Substitutions in a nanobody against the baseplate hub distal subunit

The target is the baseplate hub distal subunit, or possibly one domain of it: MKPRLNIIPAVKIINVNGKEIKIPKLGFRQMKLMKDMQGVDDCMVGLLDSIRPGLTAAEADMVILHLLAFNKRIQTVQLVGGVEIDIDKAYMCAVYDFDFDGKTIHFKAPAVTDRFVSKIDILEKQFDRDKTGFDFDFREAPAFVLDWADEIIATIALDTPVGTIYGGSSIVGTI

The starting binder is a nanobody, numbered sequentially along its chain: DVQLVESGGGLVQPGGSLRLSCAASESISSFPRVAWYRQGPGEQRELVAVINNQDGLFYADSVKGRFTISRDNAKNMVYLLMSNLRPEDTAVYYCNRRLNSPWGQGTQVTVSS

Here is the predicted structure of the unmutated complex.
Amino acid sequence: MKPRLNIIPAVKIINVNGKEIKIPKLGFRQMKLMKDMQGVDDCMVGLLDSIRPGLTAAEADMVILHLLAFNKRIQTVQLVGGVEIDIDKAYMCAVYDFDFDGKTIHFKAPAVTDRFVSKIDILEKQFDRDKTGFDFDFREAPAFVLDWADEIIATIALDTPVGTIYGGSSIVGTI
Amino acid sequence: DVQLVESGGGLVQPGGSLRLSCAASESISSFPRVAWYRQGPGEQRELVAVINNQDGLFYADSVKGRFTISRDNAKNMVYLLMSNLRPEDTAVYYCNRRLNSPWGQGTQVTVSS
């Protein structure tokens, strides 16, 4: 008896931050929602949760990038202004742990649904008191501490001959 | 705050080699990337090479095959090995770890006969 060939699933498997993520093919209705989107809204959050619950904002940007490529909304490799852009070379660039006075200050990675109004708001909301083991007064901290907020809300990066592109929306917008 | 200090520049003849060093004041294993940039006289700063936190490598087309970026996490060092140097490689070289890091003083590389 000849072995049956297994039908290859219509998914692309990627590894994001040690998590195996199955990138699906989308139906017509889902594709239309993606075309009409200008960012991550409630519909995109629902789609991301169906793919993998509990993604961080950085993980979600990676998943969205691959979702768009697998569903042919963008190409994996393309020329933009004569410069080759390869989205498979995108990488996670956020930082959630910072040294200060010989101690490490820990932060939680932002969720896809987190919203912030300022750098101080980012620091206070994302501060991980339990992991850090002590309180930290960001309002009295040296000014350079505010720059940590930019690293905490960072997501992904793509290096190109004309510079590094930061953020999933910016990478897609460049293409 | 993390400080990156460039060193290893100097005067070298065309075809020569030089190794630049980028020393970090704290562990580099947590950095998402370290990049070398350069700025020639009257030019804008340009990206030269990157090593990212997944050991992904990037090189500008002008240096591919001649330059090698590497890191030593135990020493908190990132290196740029420059081989077969040309006069057009003359620049101040800077290392930087992310979007908003301040630029250091850099290290001058001069390639001339």

All structures and effects on binding are computed predictions, not experimental measurements.

Is Arg33Lys with Phe58Asn predicted to give the binder a gain in affinity?

Result: No, predicted affinity falls sharply, and the starting design remains the template. Its Arg33, in CDR1, forms a salt bridge with target Asp159 and hydrogen bonds to target Tyr91, Thr164 and Tyr166, while Phe58 in CDR2 rests on target Asp159, Thr160 and Pro161. Lysine keeps the charge but lacks arginine's broad hydrogen-bonding head. The candidate cannot be placed reliably, so its contacts are unknown.

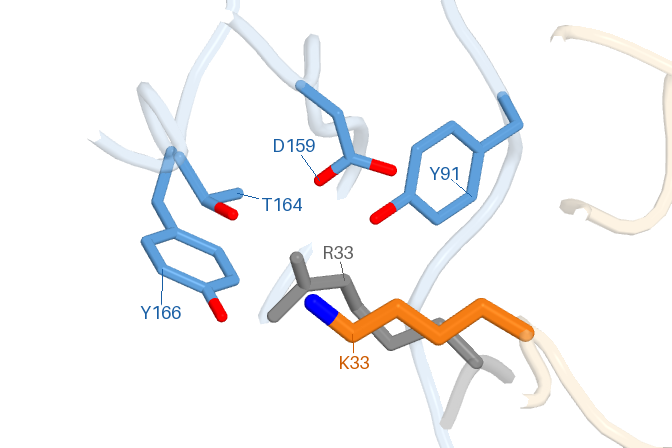
Arg33Lys near target Tyr91, Asp159, Thr164 and Tyr166, with the old side chain gray, the new one orange and target residues blue. Here and below, any dashes link polar atoms that lie close in one sampled model; the text goes by what most predictions agree on, which may be fewer bonds.

Is a colleague right to expect weaker binding from Arg33Phe, Phe58Trp and Arg98Leu?

Result: Yes, predicted binding is much weaker, with no dependable pose. Binder Arg98, in CDR3, pairs with Glu151 on a target helix. Neither phenylalanine nor leucine can form a salt bridge, which may matter on this acidic surface, though the bulkier tryptophan could also contribute.

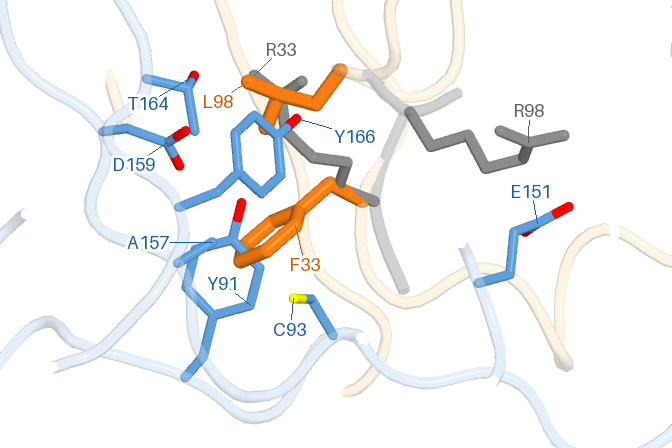
Arg33Phe and Arg98Leu laid onto the template's pose, near target Tyr91, Glu151, Asp159 and Tyr166.

Does combining Arg33Glu, Val50Lys and Arg98Lys enhance predicted binding?

Result: No, it greatly reduces predicted binding and leaves the pose uncertain. Glutamate would bring a negative charge toward target Asp159, inviting repulsion. Lysine in place of CDR2's Val50, which lies against that same aspartate, does not rescue the combination.

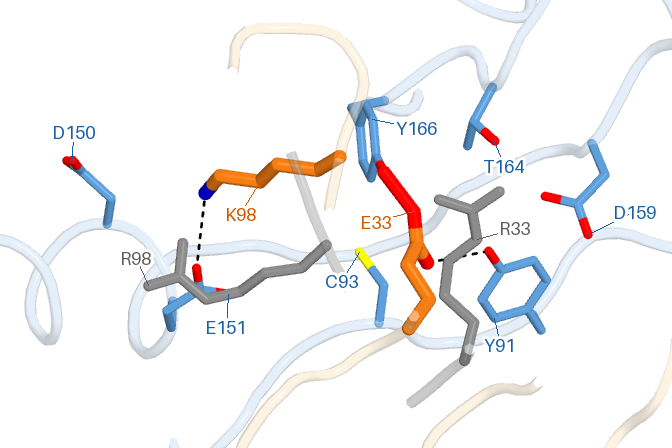
Arg33Glu and Arg98Lys near target Tyr91, Glu151, Asp159 and Tyr166.

Do Pro32Met, Arg97Gly and Arg98Lys leave predicted binding unchanged?

Result: No, it drops steeply, and no convincing pose emerges. Binder Pro32, in CDR1, sits against Cys93 and Val95 in a target loop, and binder Arg97 forms a salt bridge with target Glu151. Glycine removes that charge, and both it and methionine could loosen the binder's loops.

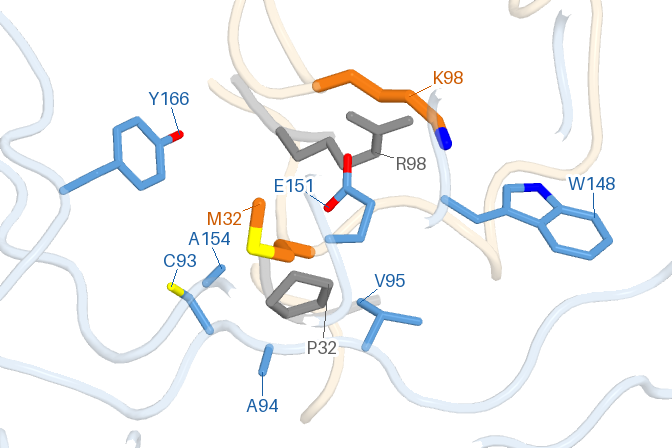
Pro32Met and Arg98Lys near target Cys93, Val95 and Glu151.

What happens to predicted binding with Arg33His, Asn52Ile and Asn100His?

Result: It gets much weaker, and the placement is unreliable. In the template, Asn52 of CDR2 leans on target Tyr91, and Asn100 of CDR3 hydrogen bonds to target Asp150. Histidine is shorter than arginine and mostly uncharged, so it probably cannot replace Arg33, but the effects are not separated.

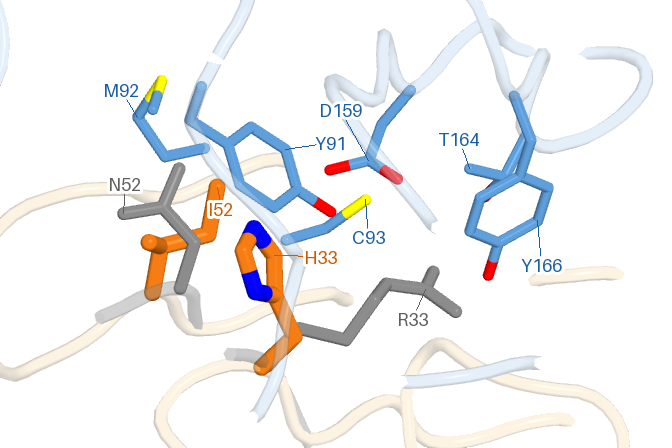
Arg33His and Asn52Ile laid onto the template's pose, near target Tyr91, Asp159 and Tyr166.

What is the predicted verdict on Pro32Ile, Phe58Leu and Asn100Asp?

Result: Strongly unfavorable, with much weaker predicted binding and no settled pose. Isoleucine and leucine remain nonpolar but change shape. Aspartate turns the hydrogen-bonding partner of target Asp150 into a like charge, one plausible contributor to the loss.

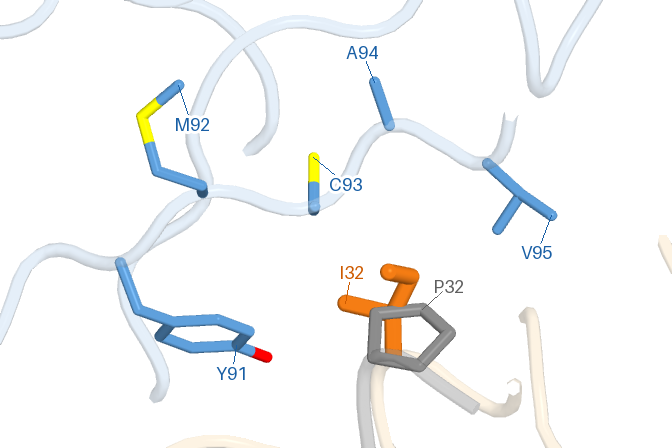
Pro32Ile near target Tyr91, Cys93 and Val95.

Is Pro32Gly with Phe58Tyr expected to bring a gain in affinity?

Result: No, predicted affinity is lower, and the pose is doubtful. Glycine gives up the rigid ring that meets target Cys93 and Val95, while tyrosine adds a hydroxyl to the side chain facing target Pro161. Either could be responsible.

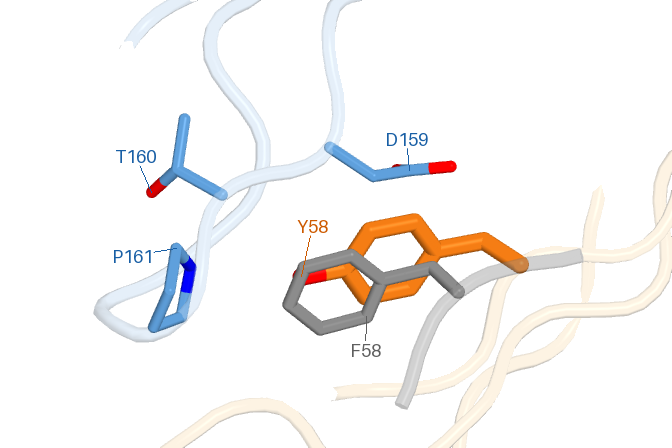
Phe58Tyr near target Asp159, Thr160 and Pro161.

Is a colleague right to expect Ser30Arg with Ser101Leu to bind more poorly than the template?

Result: No, it is predicted to bind more strongly, and it becomes the template. Binder Ser30 in CDR1 only grazes target Val95, whereas arginine reaches a target strand region, forming a salt bridge with Asp99 and a hydrogen bond to Thr104. In CDR3, Ser101 has no lasting contact, and leucine brushes target Asp147 and Glu151. The new charge pairing may help, although the substitutions arrive together. Meanwhile binder Leu99 loses its contact with target Tyr166.

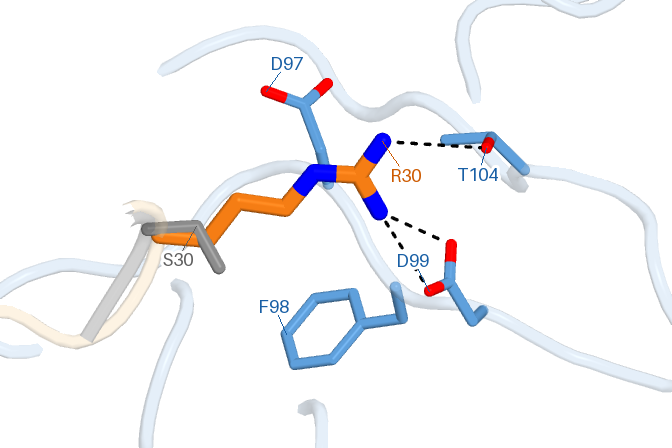
Ser30Arg near target Asp97, Phe98, Asp99 and Thr104.

Does combining Val34Met, Leu57Pro and Phe58Val enhance predicted binding?

Result: Yes, it does, and all three enter the template. Binder positions 34 and 57 make no persistent target contact before or after. Val58 meets the same target Asp159, Thr160 and Pro161 as phenylalanine did, so an aromatic ring is not required there. Binder Asn52 gains a hydrogen bond to target Asp159 and binder Gln54 settles against target Tyr91, while Arg30 loses its bond to target Thr104. A subtly reshaped CDR2 may explain the gain, but no single substitution can be credited.

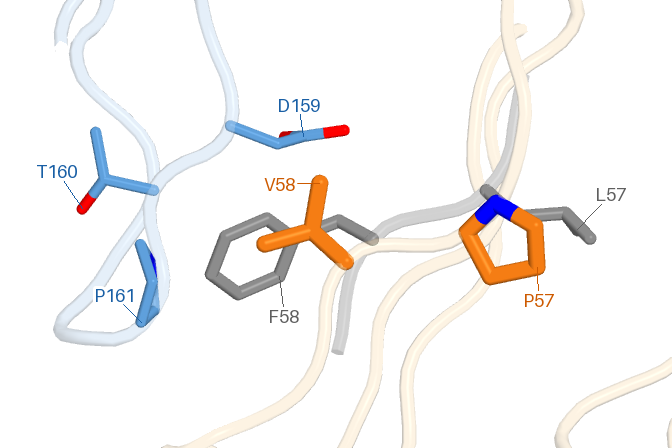
Phe58Val and Leu57Pro near target Asp159, Thr160 and Pro161.

Do Phe31Val and Val50Thr leave predicted binding unchanged?

Result: No, it goes down sharply, without a trustworthy pose. Binder Phe31 in CDR1 covers target Val95, and a smaller valine may fall short of it. Threonine resembles Val50 in shape but changes the polarity against target Asp159. Which matters more is unresolved.

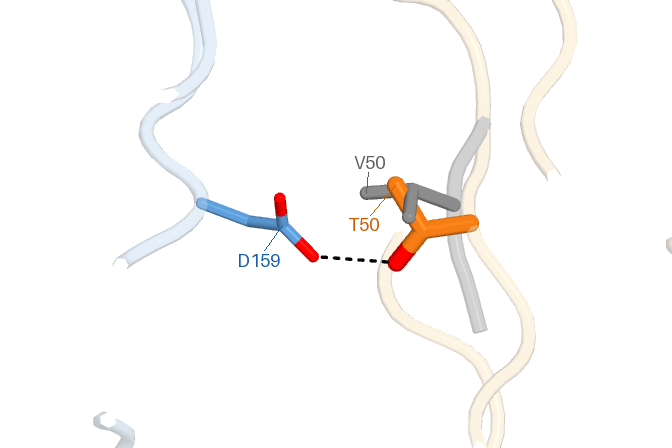
Val50Thr beside target Asp159.

What happens to predicted binding with Leu101Ser?

Result: It is roughly unchanged, and the template keeps Leu101. Serine gives up the light contact with target Asp147 and Glu151. Elsewhere, binder Gln54 gains a hydrogen bond to the backbone of target Asp88, and Arg33 stops resting on target Thr164. This reversal suggests that leucine contributed little to the earlier gain with Ser30Arg.

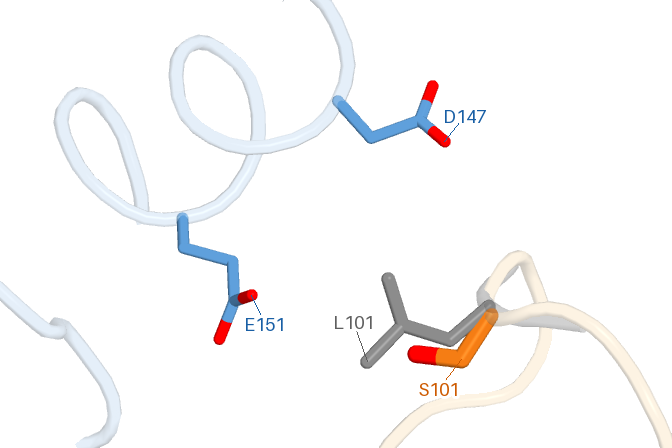
Leu101Ser near target Asp147 and Glu151.

What is the predicted verdict on Asn52Arg with Arg98Gly?

Result: Very unfavorable, with far weaker predicted binding and no clear placement. Binder Asn52 now both touches target Tyr91 and hydrogen bonds to target Asp159, a spot where a long arginine may not fit. Binder Arg98 now hydrogen bonds to the backbone of target Asp150, and glycine removes its side chain entirely.

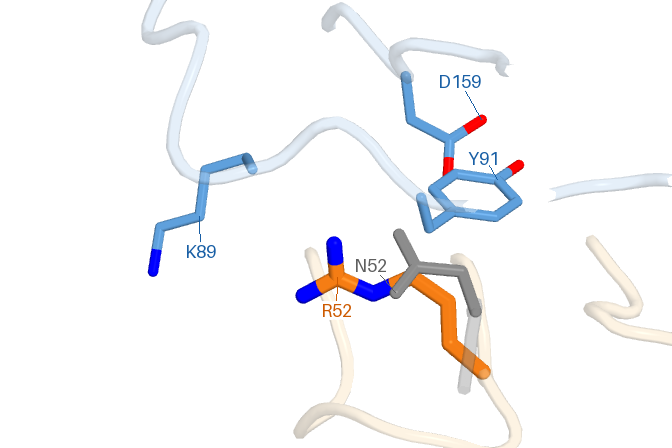
Asn52Arg near target Lys89, Tyr91 and Asp159.

Is Arg33Tyr with Tyr59Leu predicted to be a gain-of-affinity pair?

Result: No, predicted affinity falls a long way, and the pose is unresolved. Binder Tyr59 in CDR2 only skims target Pro161, so the likelier cause is losing Arg33. Tyrosine can hydrogen bond but offers target Asp159 no positive charge.

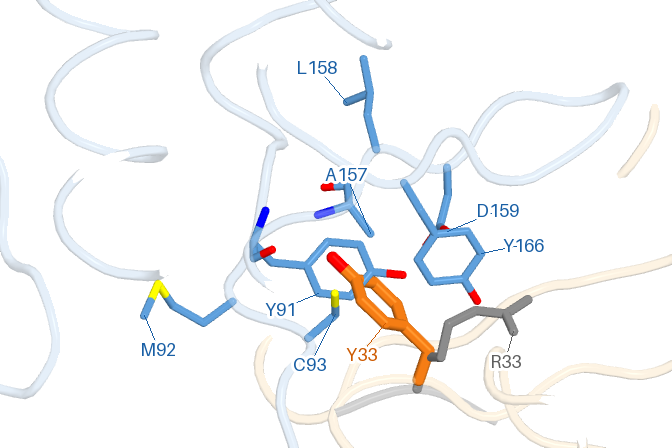
Arg33Tyr laid onto the template's pose, near target Tyr91, Asp159 and Tyr166.

Is a colleague right to expect poorer binding from Pro32Glu with Leu101Ile?

Result: Yes, predicted binding is far poorer, with no reliable pose. Since binder position 101 tolerates serine, suspicion falls on Pro32Glu. It would trade a compact, rigid ring for a flexible, charged side chain against the nonpolar target Cys93 and Val95.

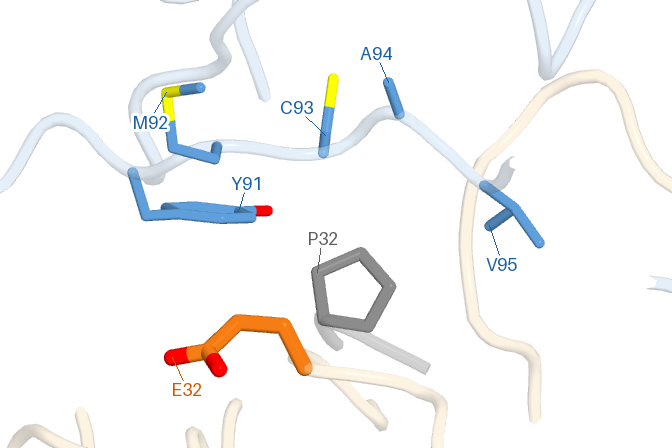
Pro32Glu near target Cys93, Ala94 and Val95.

Does Leu99Glu enhance predicted binding?

Result: Yes, predicted binding improves, and this candidate becomes the template. Binder Leu99 in CDR3 has no sustained target contact by this stage. Glutamate both lies against target Tyr166 and hydrogen bonds to it. As the only change, it earns the credit, probably because its carboxylate suits the tyrosine hydroxyl.

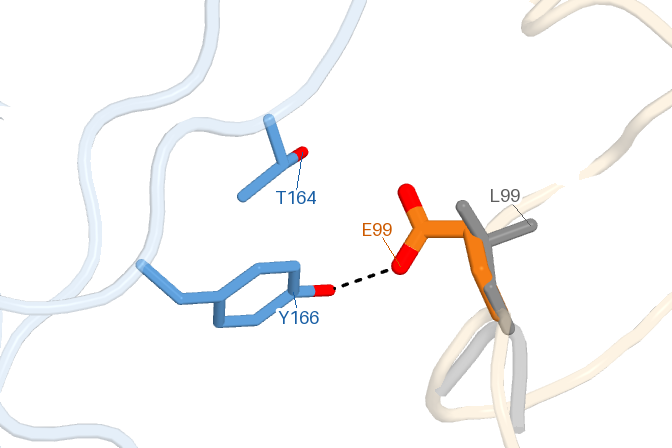
Leu99Glu near target Thr164 and Tyr166.

Do Glu26Thr, Pro32Glu and Asn53Asp leave predicted binding unchanged?

Result: No, it goes down greatly, and the candidate has no secure placement. Threonine removes a CDR1 negative charge close to target Asp99, which might seem helpful, and binder Asn53 in CDR2 has only glancing contact with target Tyr91 and Met92. Replacing Pro32 is again a plausible, though unisolated, cause.

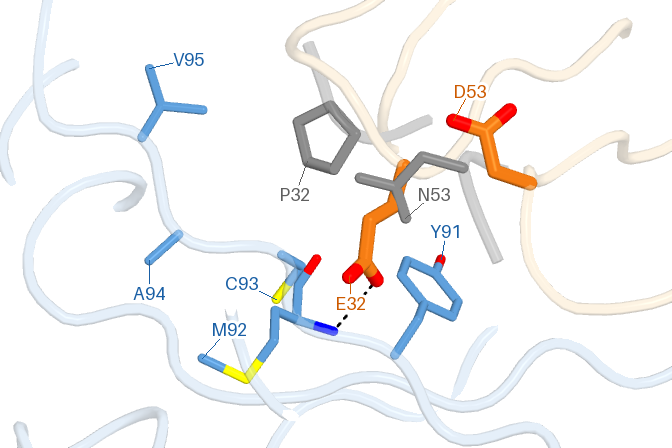
Pro32Glu and Asn53Asp near target Tyr91, Met92, Cys93 and Val95.

What happens to predicted binding with Glu26Asp, Arg30Ser and Tyr59Asn?

Result: It stays about the same, and the template is retained. Binder Asp26 keeps a like charge against target Asp99, and Asn59 skims target Pro161 as tyrosine did. Binder Ser30 gives up arginine's salt bridge with target Asp99 and its hydrogen bond to the backbone of target Asp97, which serine merely brushes. The contacts do not explain why this costs so little, but Arg30 appears dispensable in this combination.

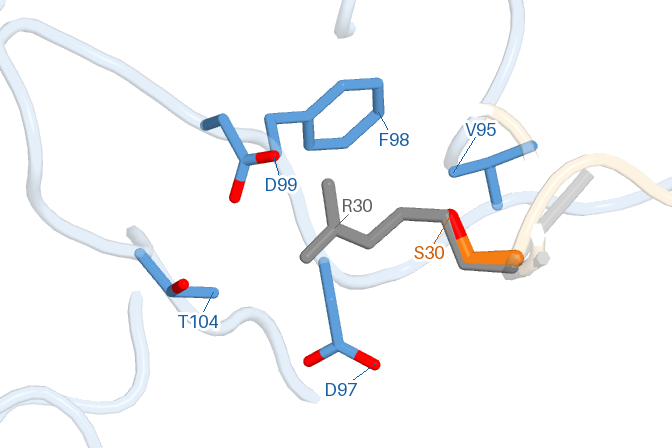
Arg30Ser near target Val95, Asp97, Asp99 and Thr104.

The best design carries Ser30Arg, Val34Met, Leu57Pro, Phe58Val, Leu99Glu and Ser101Leu. It has a confidently modelled interface and is predicted to bind much better than the start: DVQLVESGGGLVQPGGSLRLSCAASESISRFPRMAWYRQGPGEQRELVAVINNQDGPVYADSVKGRFTISRDNAKNMVYLLMSNLRPEDTAVYYCNRRENLPWGQGTQVTVSS

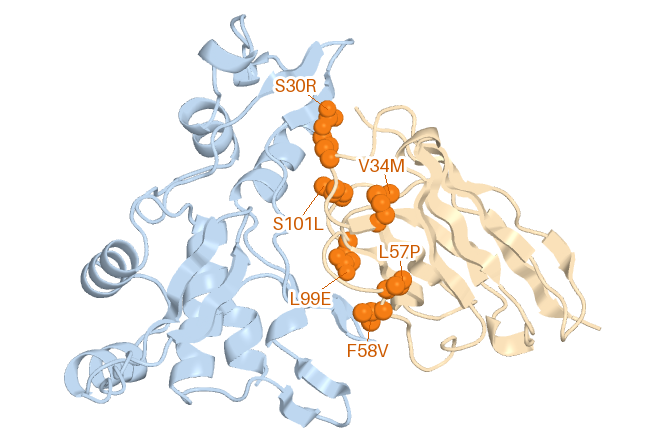
The whole final complex, with the target pale blue, the binder pale orange and side chains that differ from the start as orange spheres.

The predictions favor arginine at binder position 33, engaging target Asp159, Tyr91, Thr164 and Tyr166, with Pro32 and Phe31 covering the target's nonpolar Cys93 and Val95 patch. Every candidate replacing one of these fares worse, though always alongside other substitutions. In CDR2, they favor compact side chains, Val50, Asn52 and Val58, along the target stretch from Asp159 to Pro161.

In CDR3, the best-isolated preference is for glutamate at position 99, hydrogen bonding to target Tyr166. The predictions also favor keeping binder Arg97, Arg98 and Asn100 as positive or hydrogen-bonding partners for the target's acidic Asp150 and Glu151. Binder Arg30 suits target Asp99 but appears optional, and positions 59 and 101 seem tolerant. They argue for avoiding the loss of Arg33 or Pro32, charge against the nonpolar patch, and new acidic side chains facing target Asp150 or Asp159.